The target is a DUF6894 domain-containing protein from an unclassified Mesorhizobium: MTRYFFHVDNGTFIPDEDGVDLPDLDAARMEAVRAAGEMINDAKQSFWDHMTPWIMNVTDDQDRLLFTLQFAAKVPSGEARYIPGSSEHETKNPPDGASG

The starting nanobody, numbered sequentially along its chain, is: EVQLLESGGGEVQPGGSLRLSCAASGFTIGFETTSWYRQAPGKQREWVSTINYNGRTDYAESVKGRFTISRDNAKNTLYLQMSSLRAEDTAVYYCAKAKHMFVRDIRHEESYGYWGQGTLVTVKP

Folding the sequences together gives this model.
């Protein structure tokens, strides 16, 4: 059992004052994902109002940073078309060097 | 040391109003998930309302529209404003702090690790 701390920064820093006793790092990872999902859903309106990345920094009881979870939205600055099945959308070969 | 101290209980007539307070110490109420529970004589303790670390509120169906949970972070105090009180609201009311600010089930007693002593609310027949 190790005590893990799940600090949240969503534009406001919310320290984990208690921590959670969990058997290992894999358990901490699973708990972090479960908790992040609930917390983000709870704040979904505020997330879009501010567009601030939602961040969770997980530490042990010695303040060692073990991992970070991040949830963020990115809005294209211009017209962008989604290409199904691609890991990237098509943005190649601008008509001239202006966007280059 | 975490401590929770309820106050504001008393006798009230049906349809009346009452405000409960829960003074918190040993933790920062604005970073936490805290709830009100109640226990009528001879019954199991039941969840009433929660305010979470984000300030979002949730209520048992039986009290929706009549009770309002709130907090004052500057005073480190949780409140329950009760209105339109009924005989079935007669109970000892407890405030509780979750074992952790994010909980899997805000309505389940196991999610709460710290409890106040309770304050009695009696709604006259």
């Amino acid at each position: 059992m190790t005590r893990y701390f799940f600090h949240v920064d969503n534009g406001t820093f919310i320290p984990d004052e208690d921590g959670v006793d969990l058997p290992d790092l894999d358990a901490a990872r699973m708990e972090a994902v479960r908790a992040a999902g609930e917390m983000i859903n709870d704040a979904k309106q505020s997330f879009w109002d501010h567009m601030t990345p939602w961040i969770m920094n997980v530490t042990d009881d010695q303040d060692r940073l073990l991992f970070t979870l991040q949830f963020a939205a990115k809005v294209p600055s211009g017209e962008a078309r989604y290409i199904p099945g691609s890991s990237e959308h098509e943005t190649k070969n601008p008509p001239d060097g202006a966007s280059g | 040391e975490v401590q929770l101290l309820e106050s504001g209980g008393g006798e009230v007539q049906p349809g009346g109003s009452l405000r409960l307070s829960c003074a918190a110490s040993g933790f920062t109420i604005g970073f936490e998930t805290t709830s009100w529970y109640r226990q009528a004589p001879g019954k199991q303790r039941e969840w009433v309302s929660t305010i979470n670390y984000n300030g979002r509120t949730d209520y048992a169906e039986s009290v929706k529209g009549r009770f309002t949970i709130s907090r004052d972070n500057a005073k480190n105090t949780l409140y329950l404003q009760m209105s339109s009180l009924r005989a079935e609201d007669t109970a000892v009311y407890y405030c509780a702090k979750a074992k952790h600010m994010f909980v899997r089930d805000i309505r389940h007693e196991e999610s709460y690790g710290y409890w106040g002593q309770g304050t009695l609310v009696t709604v006259k027949p």

All the complexes here are computed models, and every binding outcome is a prediction rather than a measurement.

The first step is Arg104→Trp in the binder's CDR3. The arginine forms a salt bridge with target Glu31 and lies against target Arg34, despite their shared positive charge. When this substitution is modeled, the complex is strongly destabilized relative to the start. The variant has no reliable docking arrangement, probably because tryptophan offers surface for packing but no charge to pair with Glu31. The starting design remains the current lead.

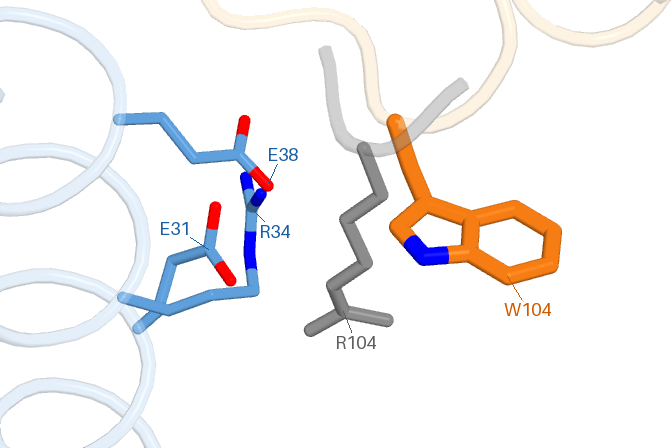
Arg104→Trp, with the old side chain in gray, the new one in orange, and target Glu31, Arg34 and Glu38 in blue. In every panel, a dashed line is a polar contact in that particular model; a bond that most other predictions lack is treated as absent in the text.

Next comes Asn52→Arg in CDR2, where the asparagine hydrogen-bonds to target Asp42. Following this change, the complex shows impaired predicted binding. An arginine near an aspartate sounds attractive, but the binder can no longer be placed with confidence. The long side chain may overshoot a contact that suits asparagine, and binder Arg56 already pairs with that carboxylate.

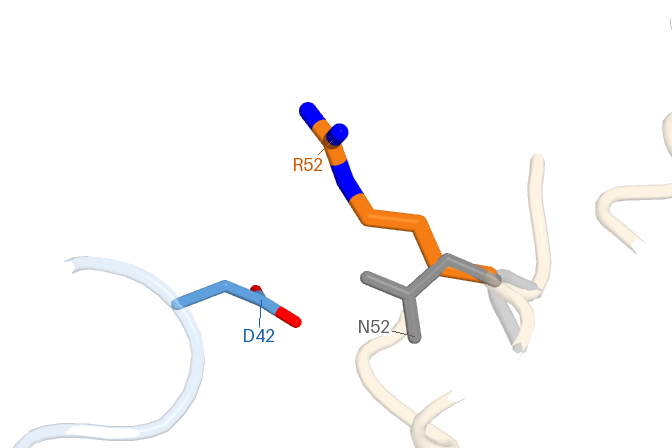
Asn52→Arg laid onto the earlier design's pose, beside target Asp42.

Arg104→Tyr again replaces the binder arginine that touches target Glu31 and Arg34. If you make this substitution, predicted binding goes down sharply, and no dependable pose emerges. Tyrosine can donate a hydrogen bond, but a neutral hydroxyl on a rigid ring is apparently a poor stand-in for the salt bridge.

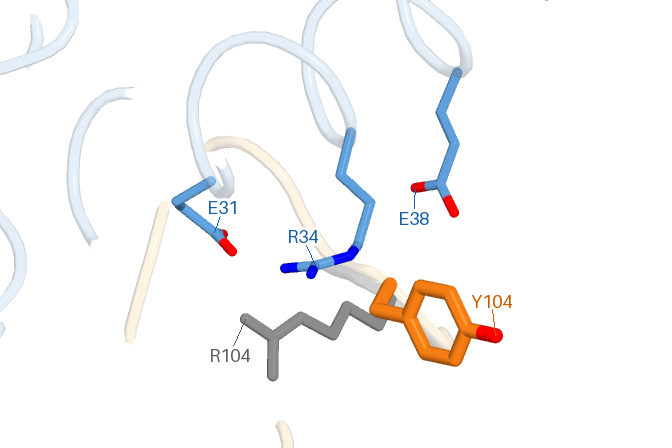
Arg104→Tyr overlaid on the earlier pose, with target Glu31, Arg34 and Glu38.

Asn52→Thr puts a small polar residue in place of the amide that bonds to target Asp42. The binder bearing it is predicted to stick worse than the current lead, and its position on the target is uncertain. Threonine's hydroxyl sits closer to the backbone than asparagine's amide, so it may fall short of the aspartate.

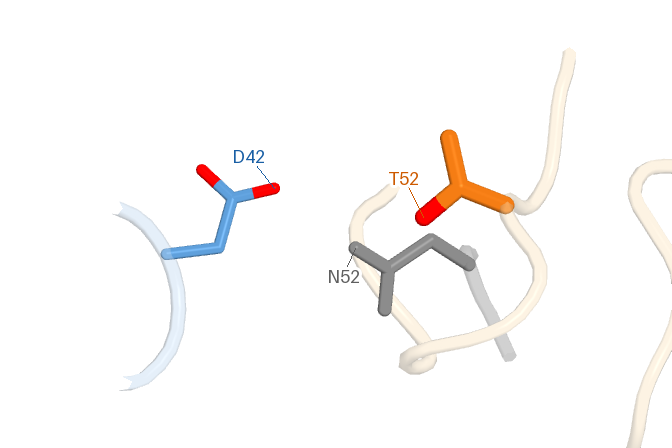
Asn52→Thr next to target Asp42.

In CDR1, Phe31→Leu changes a ring that rests on Ile14 and Pro15 of a target loop. In this mutant, predicted binding is greatly diminished, with no trustworthy pose to inspect. Leucine is still hydrophobic, so the likely loss is the reach and flat face of phenylalanine, which suit packing against a proline ring.

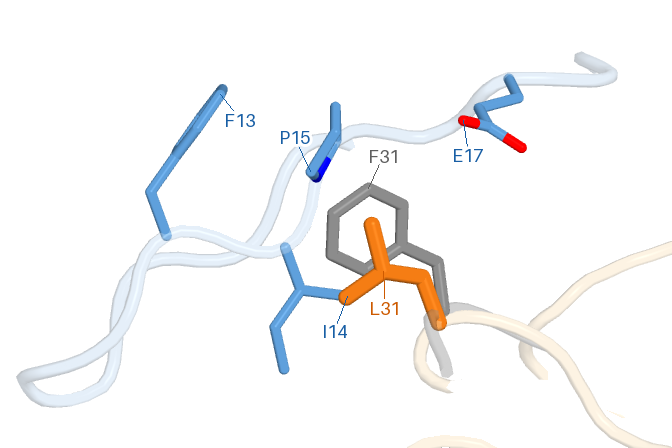
Phe31→Leu superimposed on the earlier pose, with target Phe13, Ile14, Pro15 and Glu17.

The next step is Tyr53→Val in CDR2, where the tyrosine contacts target Met39. With this substitution, the binder's modeled hold on the target tightens. Valine keeps the Met39 contact and adds one with target Ile14, which suggests that a compact, branched side chain fits between these nonpolar residues better than a long aromatic one. Val53 is carried forward in the current lead.

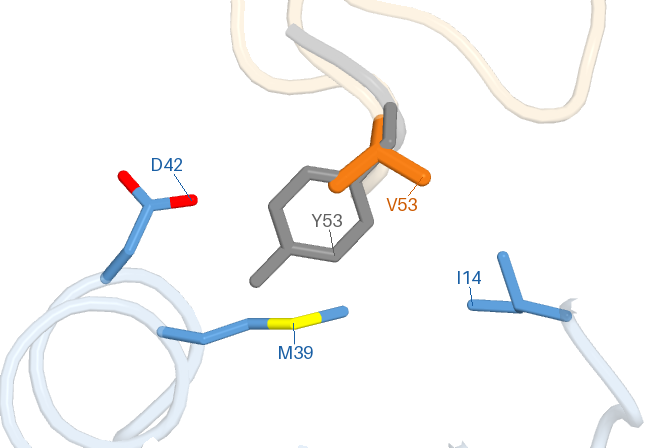
Tyr53→Val among target Ile14, Met39 and Asp42.

Phe102→Ala alters a CDR3 residue that nestles against target Phe6, Ala35, Met39 and Met56. When it is modeled, the complex is far less stable than with the current lead, and the binder finds no convincing placement. A methyl group presumably leaves most of this hydrophobic site unfilled.

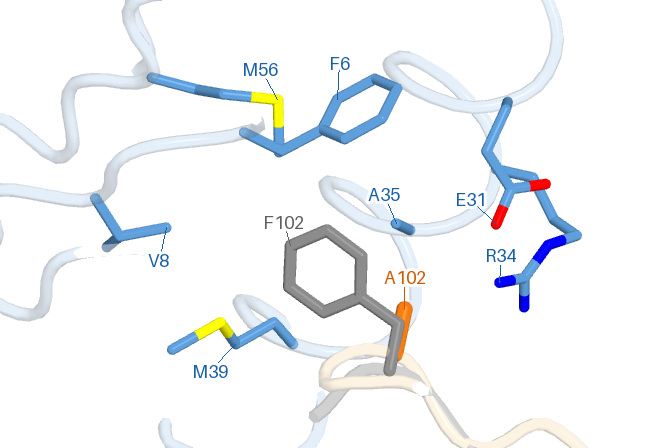
Phe102→Ala laid onto the earlier pose, with target residues including Phe6, Ala35, Met39 and Met56.

Phe102→Met exchanges the same ring, with its four nonpolar partners, for a flexible chain. Following this substitution, predicted binding is essentially unchanged. Methionine touches target Phe6, Glu31 and Ala35 and gains a backbone hydrogen bond with target Arg34. It misses target Met39 and Met56, and binder Val53 also loses Met39. The gains and losses seem to cancel, implying that hydrophobic bulk matters more here than aromaticity. The current lead keeps Phe102.

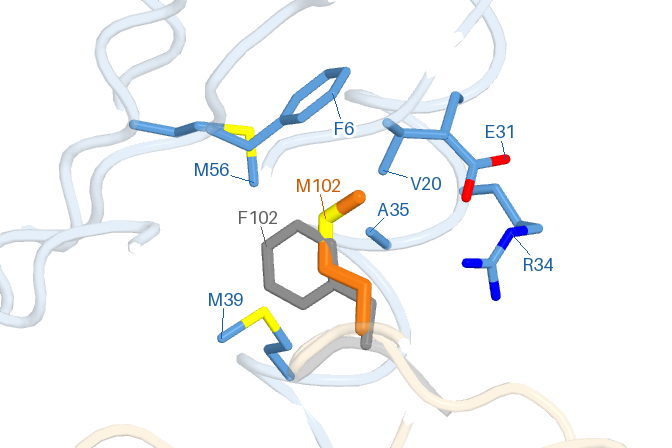
Phe102→Met with target residues including Phe6, Glu31, Arg34, Ala35 and Met39.

Also in CDR3, Lys99→Ser replaces a lysine that only grazes target Asp18. If you make this change, predicted binding stays about where it is. Serine is just as marginal a neighbor of Asp18, so the lysine's charge probably contributes little; the salt bridge to that aspartate comes from binder Lys97. The substitution is not kept.

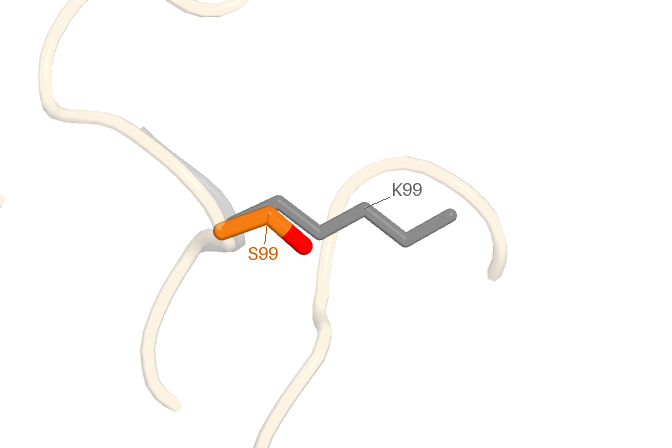
Lys99→Ser, with no target residue near enough to be drawn.

Arg104→Pro puts a cyclic residue where the binder's arginine meets target Glu31 and Arg34. The binder bearing it is expected to stick far worse than the current lead, and its docking is unresolved. As with the aromatic replacements, the missing salt bridge is a plausible cause, and proline may also distort the CDR3 backbone.

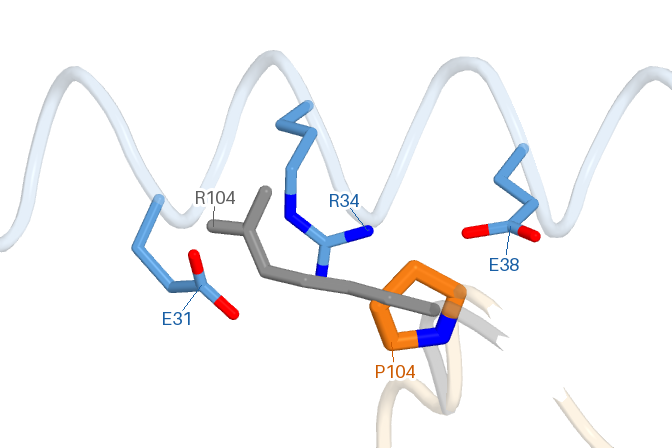
Arg104→Pro overlaid on the earlier pose, near target Glu31, Arg34 and Glu38.

Back in CDR2, the step is Asn54→Pro. This asparagine leans on target Met39 and hydrogen-bonds both to its backbone and to target Asp42. In the mutant, computed binding is enhanced. Proline gives up those hydrogen bonds and sits against Met39, Asp42 and Ala43 on the target helix. Elsewhere, binder Phe31 trades target Glu17 for target Thr12, and binder Thr28 loses its hydrogen bonds to Glu17. Snug packing and perhaps a stiffer CDR2 appear to outweigh the losses. Pro54 joins Val53 in the current lead.

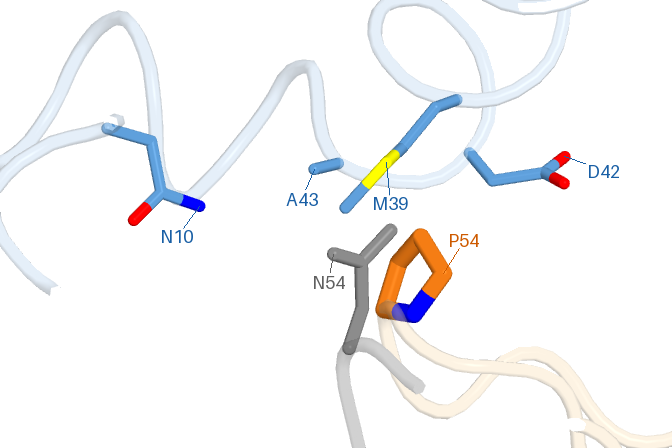
Asn54→Pro with target Asn10, Met39, Asp42 and Ala43.

Glu32→Ala changes a CDR1 glutamate lying close to target Asp18. With it, the binder's predicted grip tightens. Alanine makes no persistent contact of its own, so the benefit most likely comes from removing repulsion between two negative charges. Binder Thr28 and Phe31 regain their contacts with target Glu17, while Phe31 leaves target Thr12 and binder Met101 leaves target Ile14. Ala32 is added to the current lead.

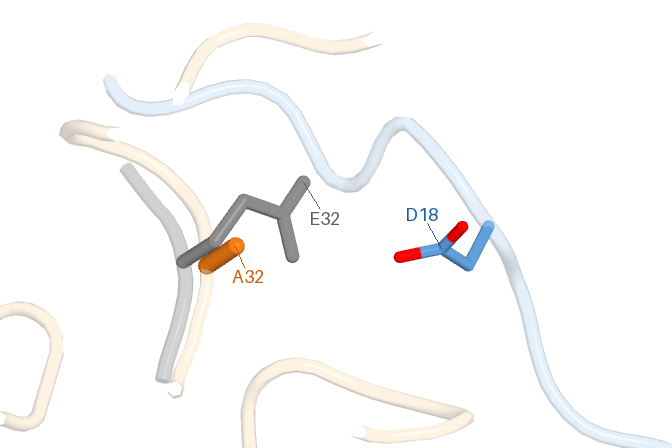
Glu32→Ala beside target Asp18.

Arg104→Glu reverses the charge of the binder residue that pairs with target Glu31 and rests on target Arg34. When the reversal is modeled, the complex is severely destabilized and has no well-defined pose. You might expect glutamate to pair with Arg34, but it would also face Glu31 with a like charge. Every replacement tried here removes the positive charge, which points to the Glu31 salt bridge as the important interaction.

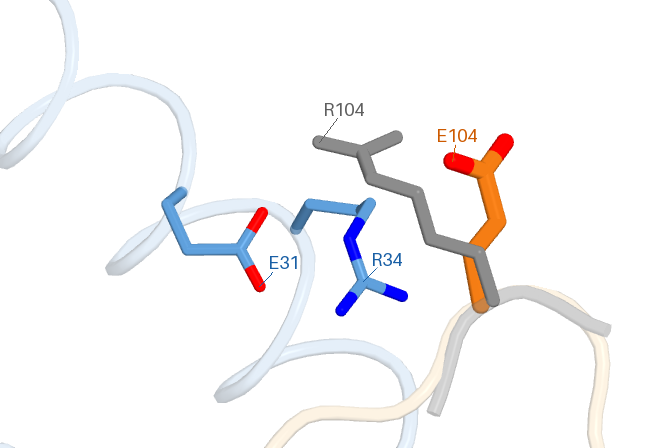
Arg104→Glu superimposed on the earlier pose, with target Glu31 and Arg34.

Arg56→Gln concerns the CDR2 arginine that lies against target Asp42 and forms a salt bridge with it. Following this substitution, the complex shows weaker predicted binding. Glutamine still touches Asp42 but cannot form the ion pair, and binder Pro54 loses its contact with that residue too. Packing alone does not seem to be enough, and Arg56 stays.

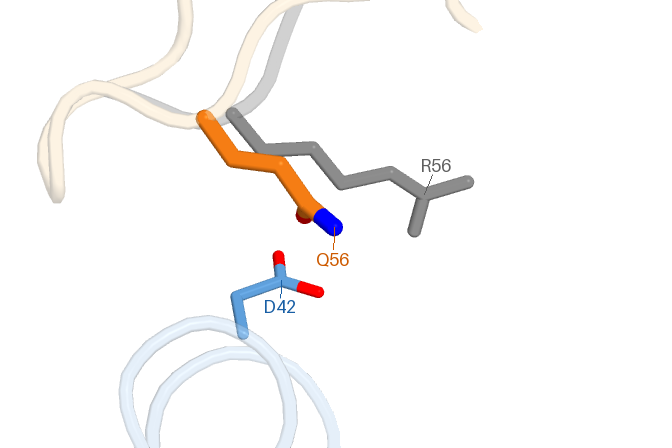
Arg56→Gln next to target Asp42.

Asn52→Thr now returns in a binder carrying Ala32, Val53 and Pro54, where the asparagine still hydrogen-bonds to target Asp42. If you make the substitution here, predicted binding goes down. Threonine only brushes Asp42 and the hydrogen bond is gone, supporting the idea that this position needs a donor of asparagine's length.

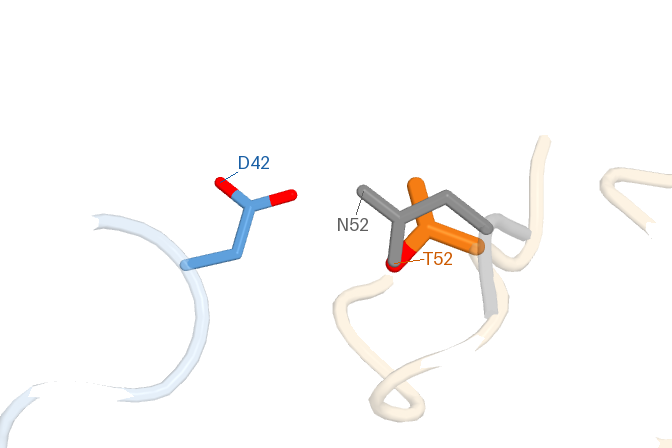
Asn52→Thr shown with target Asp42.

Phe27→Leu changes a CDR1 residue that has only glancing contact with target Glu17. The binder bearing it is predicted to stick about as well as the current lead. Leucine hardly reaches Glu17 either, so this position probably adds little to the interface, in contrast to binder position 31, where the same exchange is costly. Phe27 is retained.

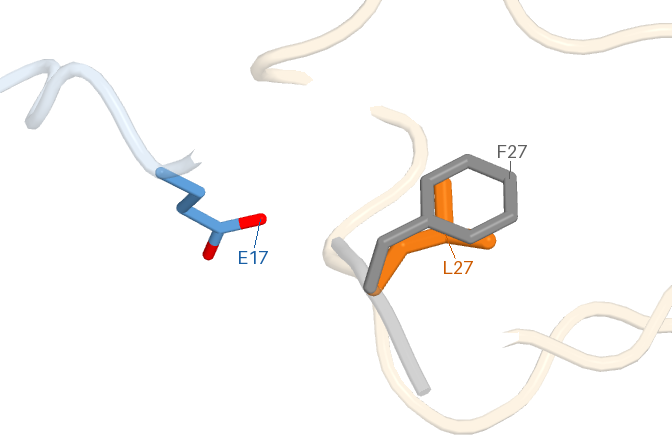
Phe27→Leu near target Glu17.

The best design overall is Glu32→Ala + Tyr53→Val + Asn54→Pro, which has a confidently modeled interface and is predicted to bind far better than the start: EVQLLESGGGEVQPGGSLRLSCAASGFTIGFATTSWYRQAPGKQREWVSTINVPGRTDYAESVKGRFTISRDNAKNTLYLQMSSLRAEDTAVYYCAKAKHMFVRDIRHEESYGYWGQGTLVTVKP

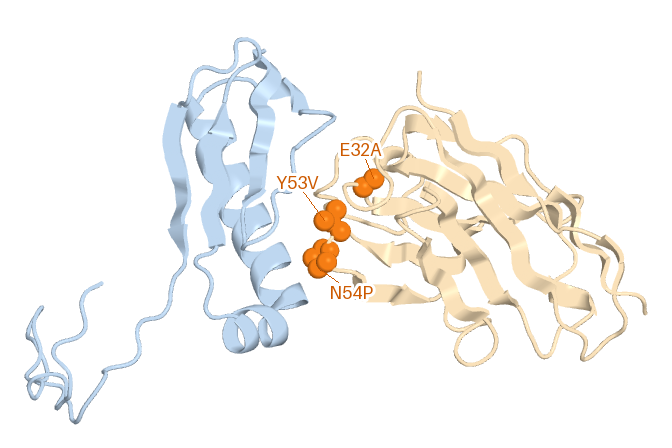
The whole final complex, with the target in pale blue, the binder in pale orange, and the side chains that differ from the start as orange spheres.

For this target, the predictions favor a hydrophobic center surrounded by partners for its acidic residues. In the binder's CDR3, that means a large nonpolar side chain at 102, either phenylalanine or methionine, against target Phe6 and Ala35, and arginine at 104 to pair with target Glu31. In CDR2, they favor compact valine and proline at 53 and 54 against target Met39, with Asn52 and Arg56 both engaging target Asp42. In CDR1, they favor phenylalanine at 31 over target Ile14 and Pro15, and a small neutral residue at 32. Binder Thr28, Lys97, His100 and Met101 also contact the target's acidic loop from Asp16 to Asp18, though no substitution tests their importance, while positions 27 and 99 tolerate the changes tried.

The predictions argue against placing a negative charge beside that loop, shrinking binder Phe31 to leucine or Phe102 to alanine, changing the reach of the donor at 52, or giving up the positive charge at 56 and especially at 104.